A nanobody against an Archaeoglobus phage tail assembly protein

A methionine sits in a loop of the target, a phage tail assembly protein from Archaeoglobus sp., beside a patch of helices that mixes greasy and charged side chains. Loop and helices together form the site for a 121-residue nanobody. Every structure here is a model, and every gain, loss or tie is calculated rather than measured.

Target sequence: MEKKVTINGREFTAREPAGYEVDRFIVEFLDDNMQPIREKIPEANVALIKMVFGLSEEEIKQLPNSVYRKLTEEAGNFIVGMNEDEQKK

Starting nanobody: QVQLVESGGGLVQAGGSLRLSCAASGFTSKFYTTHWYRQAPGKEREWVAAILSVNGLTHYADSVKGRFTISRDNAKNTVYLQMNSLKPEDTAVYYCNVVDLSLMTELKDYWGQGTQVTVSS

The two are predicted to dock like this:
Amino acid sequence: MEKKVTINGREFTAREPAGYEVDRFIVEFLDDNMQPIREKIPEANVALIKMVFGLSEEEIKQLPNSVYRKLTEEAGNFIVGMNEDEQKK
Amino acid sequence: QVQLVESGGGLVQAGGSLRLSCAASGFTSKFYTTHWYRQAPGKEREWVAAILSVNGLTHYADSVKGRFTISRDNAKNTVYLQMNSLKPEDTAVYYCNVVDLSLMTELKDYWGQGTQVTVSS
């Protein structure tokens, strides 16, 4: 499923990542207590945006701070929706 | 203006049970972890349990495994800690902590004010 998201007048396309991609994110960027690994936080944010919006790592690293922040927030909100619906079924 | 409100603490005899609640308001993220921590007087804060919003994955400290269960009610935006077979060493102030995984670079995590659990022998 794809959804268009407009941030500061720019359009981006969100897609639901594969469950395997979400599991890899959890293993790579969270510690055994499921806390963020502090020294990996920048890479985690890049991975989240890349996984949901499909931007290249180079594009993400050049984003203005305000766009970068809104993209990470929107990615987090989008990543959960399909799995919650499936659990209800 | 995110607020986390813990409740459900109290005085209970050893072997008893309590259920703690952590109700979130003003929080709109759907990609987050919720943690329970506890702190006894004069001791450092100790991690107890965590649950991940996206898939419900749970993790527990060894000291509480098999006795405590963390769970989430998405409709109420509330996380619970069911504490069974309580021991005097479980006596502490229990804190709810939420870490927003979609805003980690802002170091936005949130803490409640805590709820006291006292287990008498």

Numbering runs sequentially along each chain and follows no antibody scheme. Target residues are marked as such, and all others are the binder's. Each round edits the reference, the best design so far.

At the start, CDR1 and CDR2 surround that methionine, target M34, while H35, Y37 and N97 hydrogen bond to target Q35. F31 rests on the helices, and CDR3 spans from target L30 and P36 to target R69 and T72.

Round 1 makes A50T in CDR2 and S102E in CDR3, and the predicted grip on the target loosens sharply. A50 lies against target M34, and S102 makes a backbone hydrogen bond to target T72. The variant has no reliable pose, so crowding of the methionine and repulsion from target E73 are only guesses. Neither edit is kept.

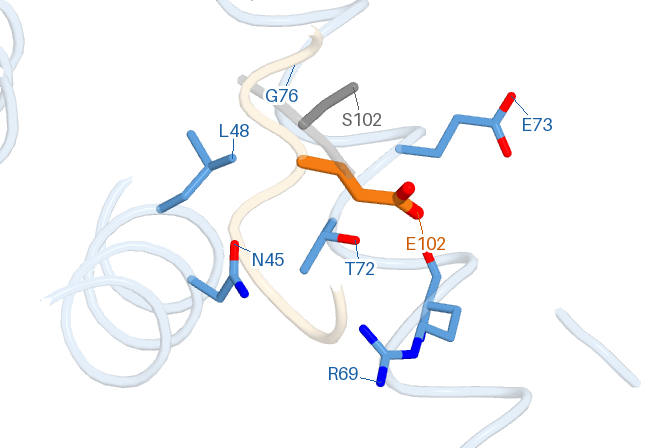
S102E overlaid near target R69, T72 and E73, with the old side chain gray, the new one orange and target residues blue. Each close-up shows one of several predicted models, with close polar atoms joined by dashes; the text follows the consensus of the predictions, so the two can differ.

Round 2 incorporates F31L in CDR1 and L52R in CDR2, which is expected to reduce affinity greatly. In the reference, F31 contacts target F25, L48, G76 and V80, and L52 contacts target I26 and M34. No dependable pose emerges. Losing the ring or adding a charge could each spoil these nonpolar contacts, and both edits are dropped.

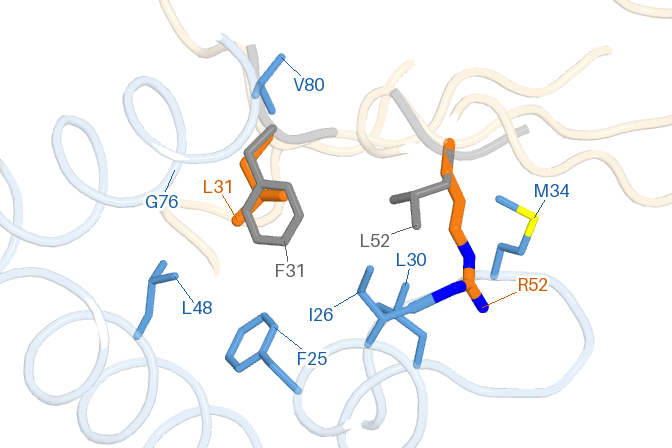
F31L and L52R among target F25, I26, M34 and L48.

Round 3 carries T33V in CDR1 and M104K in CDR3, and modelled association is disfavored relative to the reference. Valine lacks the hydroxyl with which threonine can bond to the backbone of target M34. Lysine leaves target P36 and I41 for a salt bridge with target E73, which apparently does not repay the losses. The reference stands.

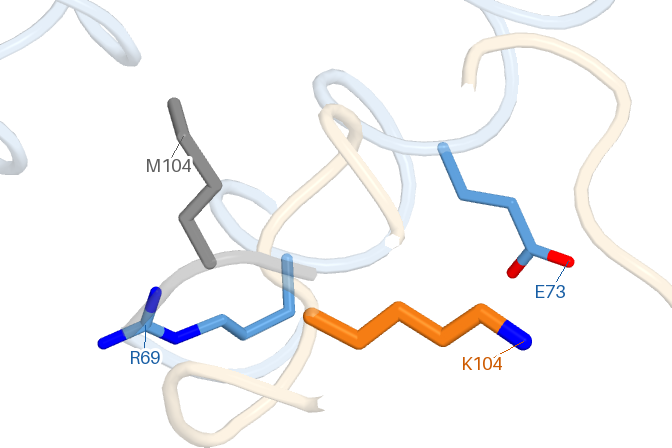
M104K with target R69 and E73.

Round 4 makes H35Y in CDR1 and T105Y in CDR3, and the computed grip stays about the same. Y35 retains hydrogen bonds to target N33 and Q35 but loses contact with target M34. Y105 leans on target R69, where threonine made a hydrogen bond. Nearby contacts come and go, perhaps cancelling out, and the edits are not adopted.

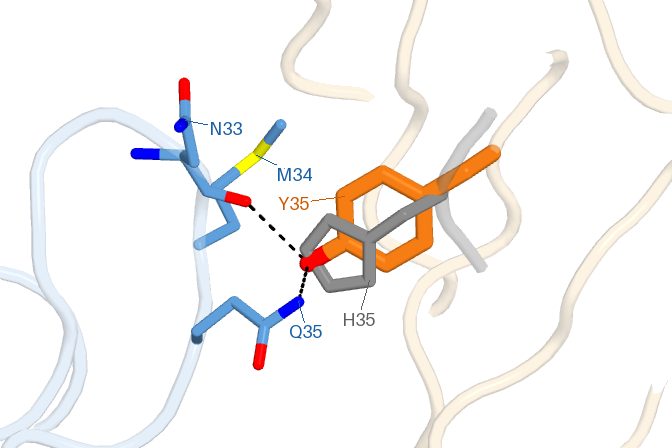
H35Y beside target N33, M34 and Q35.

Round 5 introduces K30N in CDR1 and L52V in CDR2, which is predicted to boost affinity. Position 30 gives up contacts with target N77 and V80, while the smaller V52 still reaches target I26 and M34. V54 moves from target V80 to target I79 and G81 and bonds backbone to backbone with target M82. This reseating of CDR2 may explain the gain, and the pair enters the reference.

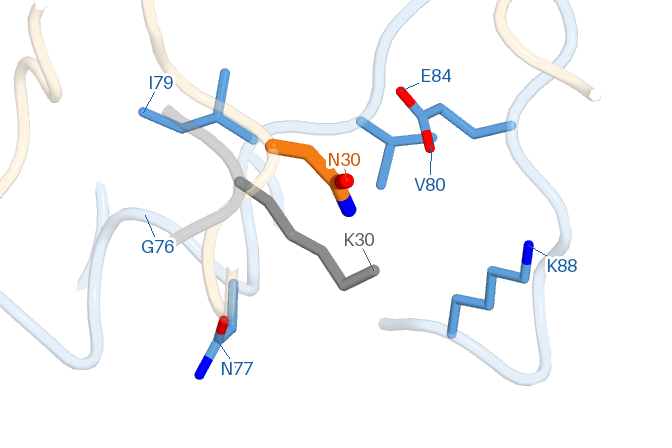
K30N near target N77, V80 and E84.

Round 6 carries G56D in CDR2 and M104L in CDR3, and predicted association is favored over the reference. D56 rests against target M82, which glycine only grazes. L104 lets go of target F25 but holds target P36 and I41, a nonpolar spot suited to leucine, and H35 regains a hydrogen bond to target Q35 lost in round 5. Both edits carry forward, with their shares unknown.

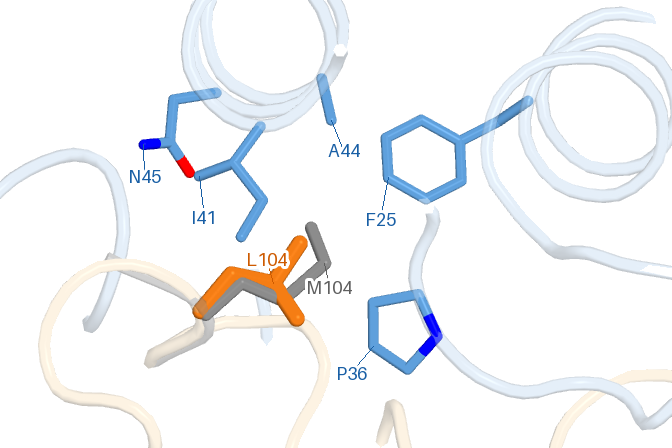
M104L with target F25, P36 and I41.

Round 7 makes V54L in CDR2 and T105P in CDR3, and the modelled grip loosens greatly. The longer L54 reaches target I26 but leaves target G81, and the pose shifts. Proline cannot reproduce threonine's hydrogen bonds to target N45 and R69, a plausible cost. The reference is unchanged.

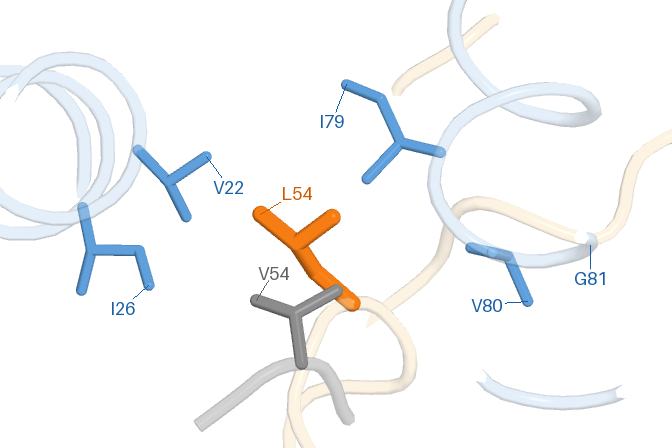
V54L among target V22, I26, I79 and G81.

Round 8 incorporates S102P and L103D in CDR3, which is expected to cut affinity steeply. P102 sits closer than serine to target L48, T72 and G76. D103 forms a salt bridge with target R69 but brings a like charge near target E73, which leucine simply lay against. That repulsion or a stiffer loop may be responsible, and neither edit stays.

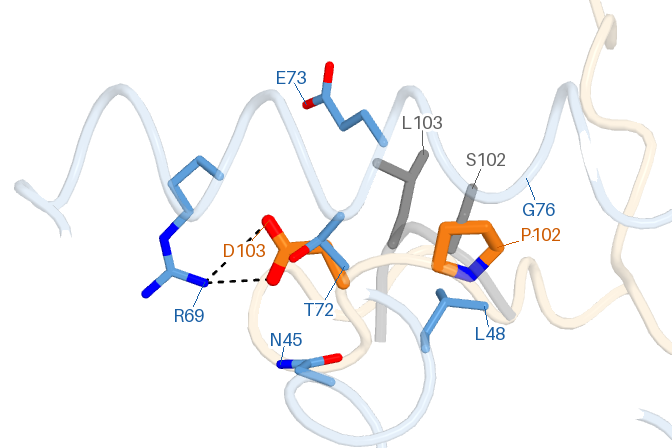
S102P and L103D near target L48, R69, T72 and E73.

Round 9 carries D56G in CDR2 and L103I in CDR3, and computed association is less favorable than for the reference. Glycine loses the contact with target M82, while isoleucine meets target E73 as leucine does. This hints that D56 is useful, though the branching at 103 could also matter. D56 and L103 remain.

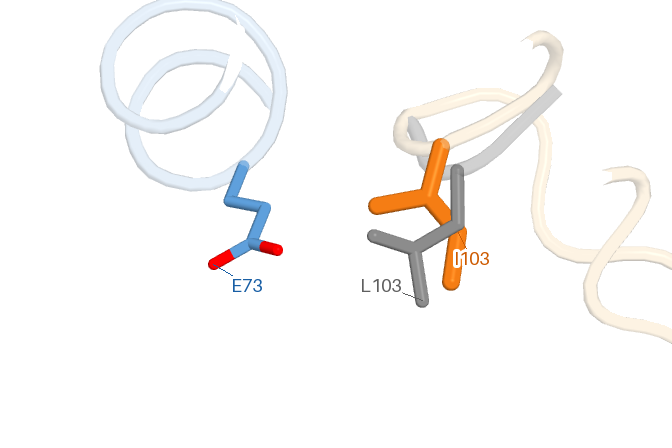
L103I beside target E73.

Round 10 makes S53T in CDR2 and L104F in CDR3, and the predicted grip weakens a great deal. T53 brushes target V80, where serine has no steady partner. F104 abandons target P36 and I41 for target R69, suggesting that the ring does not fit leucine's place. Both edits are discarded.

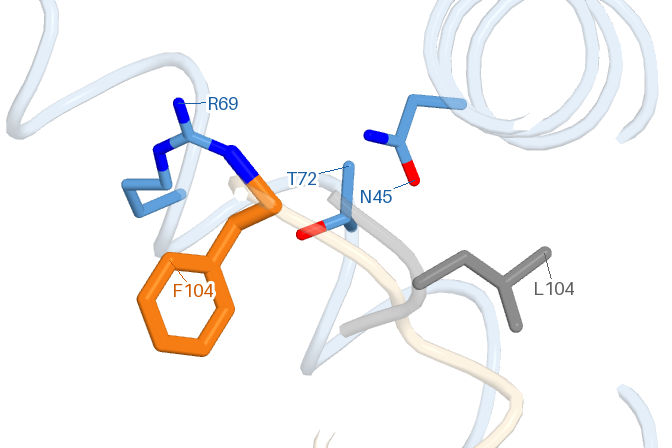
L104F with target N45, R69 and T72.

Round 11 introduces S102V and L104R in CDR3, which is predicted to reduce affinity severely. V102 makes firmer contact with target T72 than serine does. R104 leaves target P36 and I41 to pair with target E73, and the pose shifts. As in round 3, the salt bridge seems a poor trade for nonpolar contact, and the reference holds.

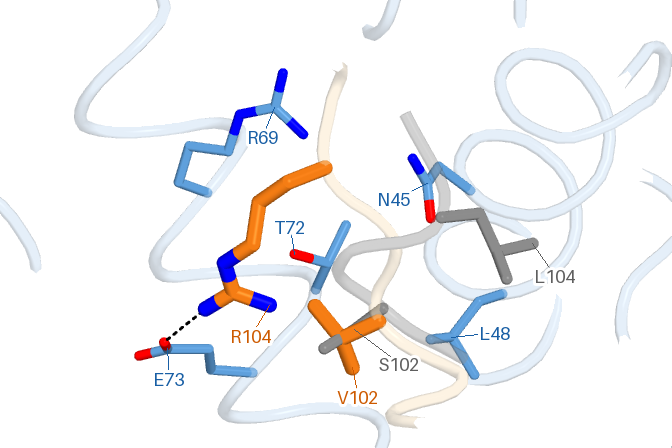
L104R and S102V near target L48, T72 and E73.

Round 12 carries F31M in CDR1 and L101V in CDR3, and modelled association is strongly disfavored. In the reference, F31 nestles among target V22, F25, L48 and I79, and L101 touches target L30. The replacements are still nonpolar, yet no trustworthy pose results, so shape and reach may matter. Neither is kept.

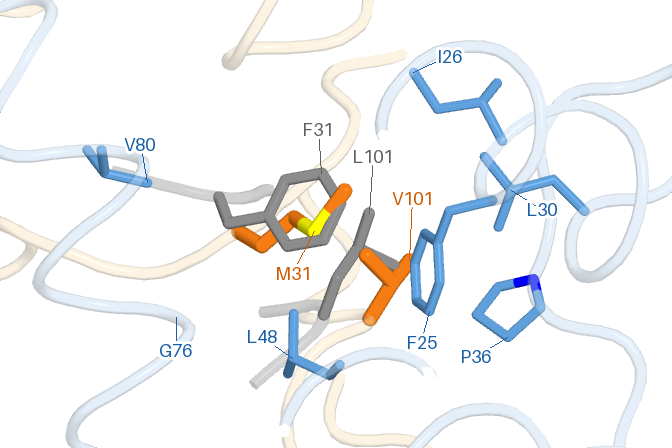
F31M and L101V with target F25, L30 and L48.

Round 13 makes L101K and L103Y in CDR3, and the computed grip loosens drastically. The two leucines rest on target L30 and E73 respectively. The variant cannot be placed with confidence, so contacts cannot show whether the charge or the bulky ring is at fault. The leucines stay.

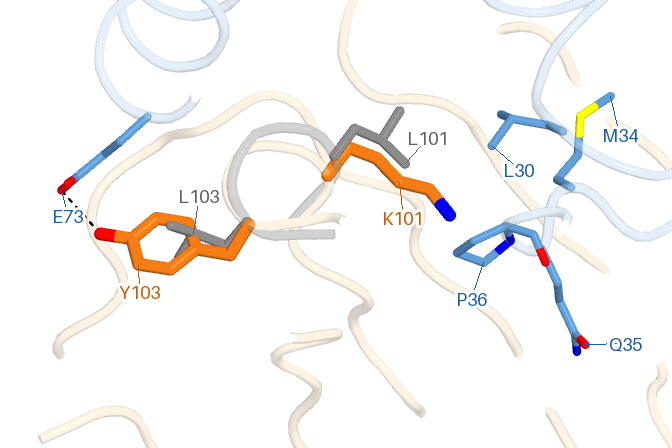
L101K and L103Y near target L30, P36 and E73.

Round 14 incorporates N30K in CDR1 and L107I in CDR3, which is expected to lower affinity greatly. Position 30 trades contact with target E84 and a hydrogen bond to target K88 for contact with target V80 and a salt bridge to target E86. I107 sits more firmly than leucine on target R38 and I41. These contacts do not explain so large a drop, and the edits are set aside.

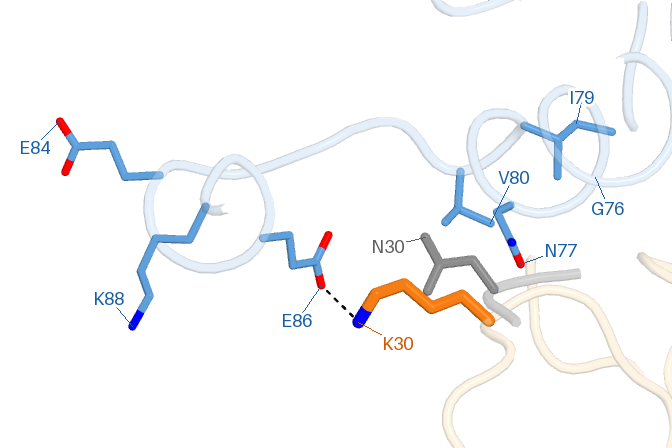
N30K with target V80, E84, E86 and K88.

Round 15 carries F31V in CDR1 and L104I in CDR3, and predicted association falls far below that of the reference. No credible pose is found. Valine is probably too short for the pocket that F31 fills, and isoleucine may sit differently on target P36 and I41. The reference keeps F31 and L104.

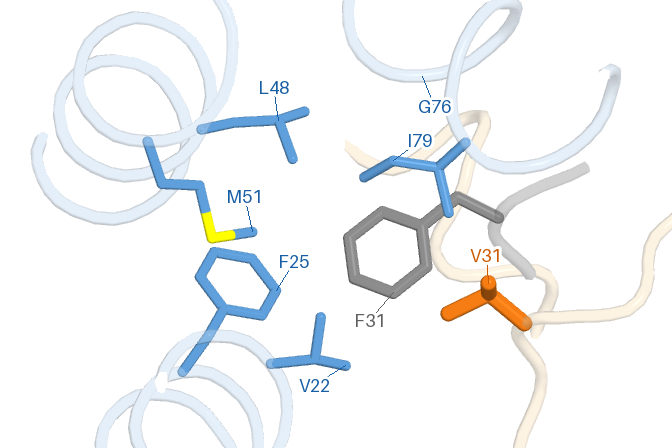
F31V among target V22, F25, L48 and I79.

Round 16 makes Y32N in CDR1 and L104F in CDR3, and the modelled grip is much looser. Position 32 has no steady target contact either way, though tyrosine could support its own loop. F104 again leaves target P36 and I41, now only skimming target N45. A second loss with a different partner casts suspicion on F104, and both edits are dropped.

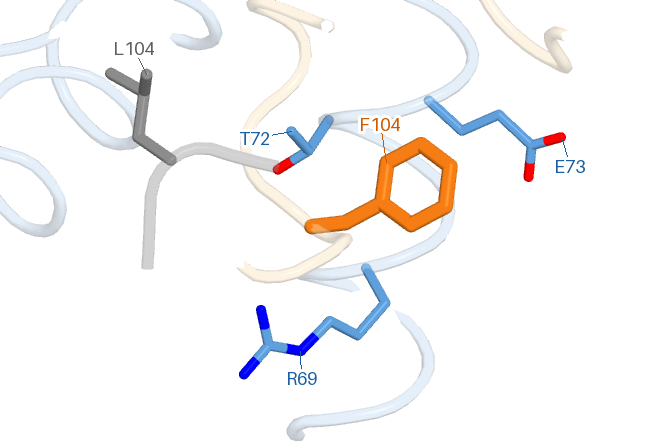
L104F near target R69, T72 and E73.

Round 17 introduces V99F and L107V in CDR3, which is predicted to reduce affinity heavily. F99 keeps valine's contact with target P36 and adds target Q35, while position 107 still only brushes target R38 and I41. The contacts give no clear cause, though the ring might crowd the hydrogen bonds around that glutamine. The reference stands.

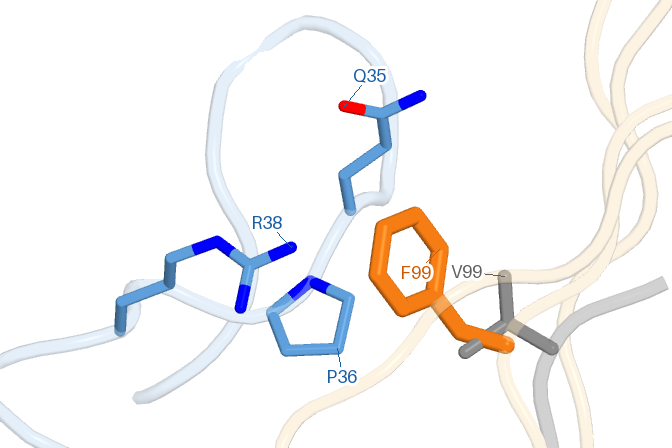
V99F beside target Q35, P36 and R38.

Round 18 carries H59Y in CDR2 and L107Q in CDR3, and computed association is favored over the reference. H59 by now only grazes target D32, whereas Y59 lies against target M34, a good partner for an aromatic ring. Q107 stays at the edge near target R38, and E106 gains a salt bridge with target R69. Either change may help, and both are kept.

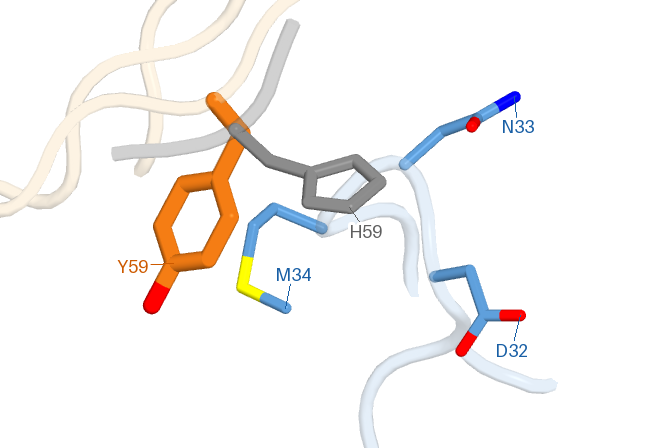
H59Y with target D32, N33 and M34.

The best design combines K30N, L52V, G56D, H59Y, M104L and L107Q. Its interface is modelled with confidence, and its predicted binding is far better than at the start.

Final nanobody: QVQLVESGGGLVQAGGSLRLSCAASGFTSNFYTTHWYRQAPGKEREWVAAIVSVNDLTYYADSVKGRFTISRDNAKNTVYLQMNSLKPEDTAVYYCNVVDLSLLTEQKDYWGQGTQVTVSS

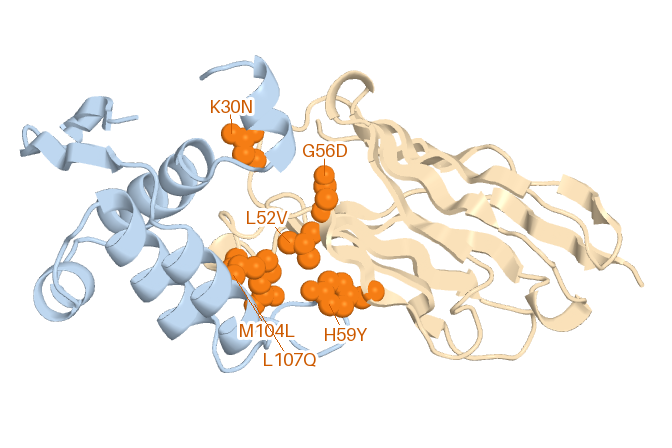
The whole final complex, with the target pale blue, the binder pale orange and side chains that differ from the start as orange spheres.

Since all edits come in pairs, preferences at single positions are inferences. Around target M34, the predictions favor small nonpolar A50 and V52 with an aromatic Y59. They favor hydrogen bonding partners at 33, 35, 37, 47 and 97 for target N33 to Q35. On the helices they favor phenylalanine at 31 against target V22, F25, L48 and I79, as every variant replacing it lacks a reliable pose. Alongside it go asparagine at 30, a compact valine at 54 and aspartate at 56.

In CDR3 they favor V99 on target P36, L101 on target L30, L103 on target E73 and L104 on target P36 and I41, with T105 and E106 engaging target R69. They argue against charges at 52 and 101 to 104, and against phenylalanine at 99 or 104. Above all, they disfavor giving up a well-fitted nonpolar contact for a new salt bridge.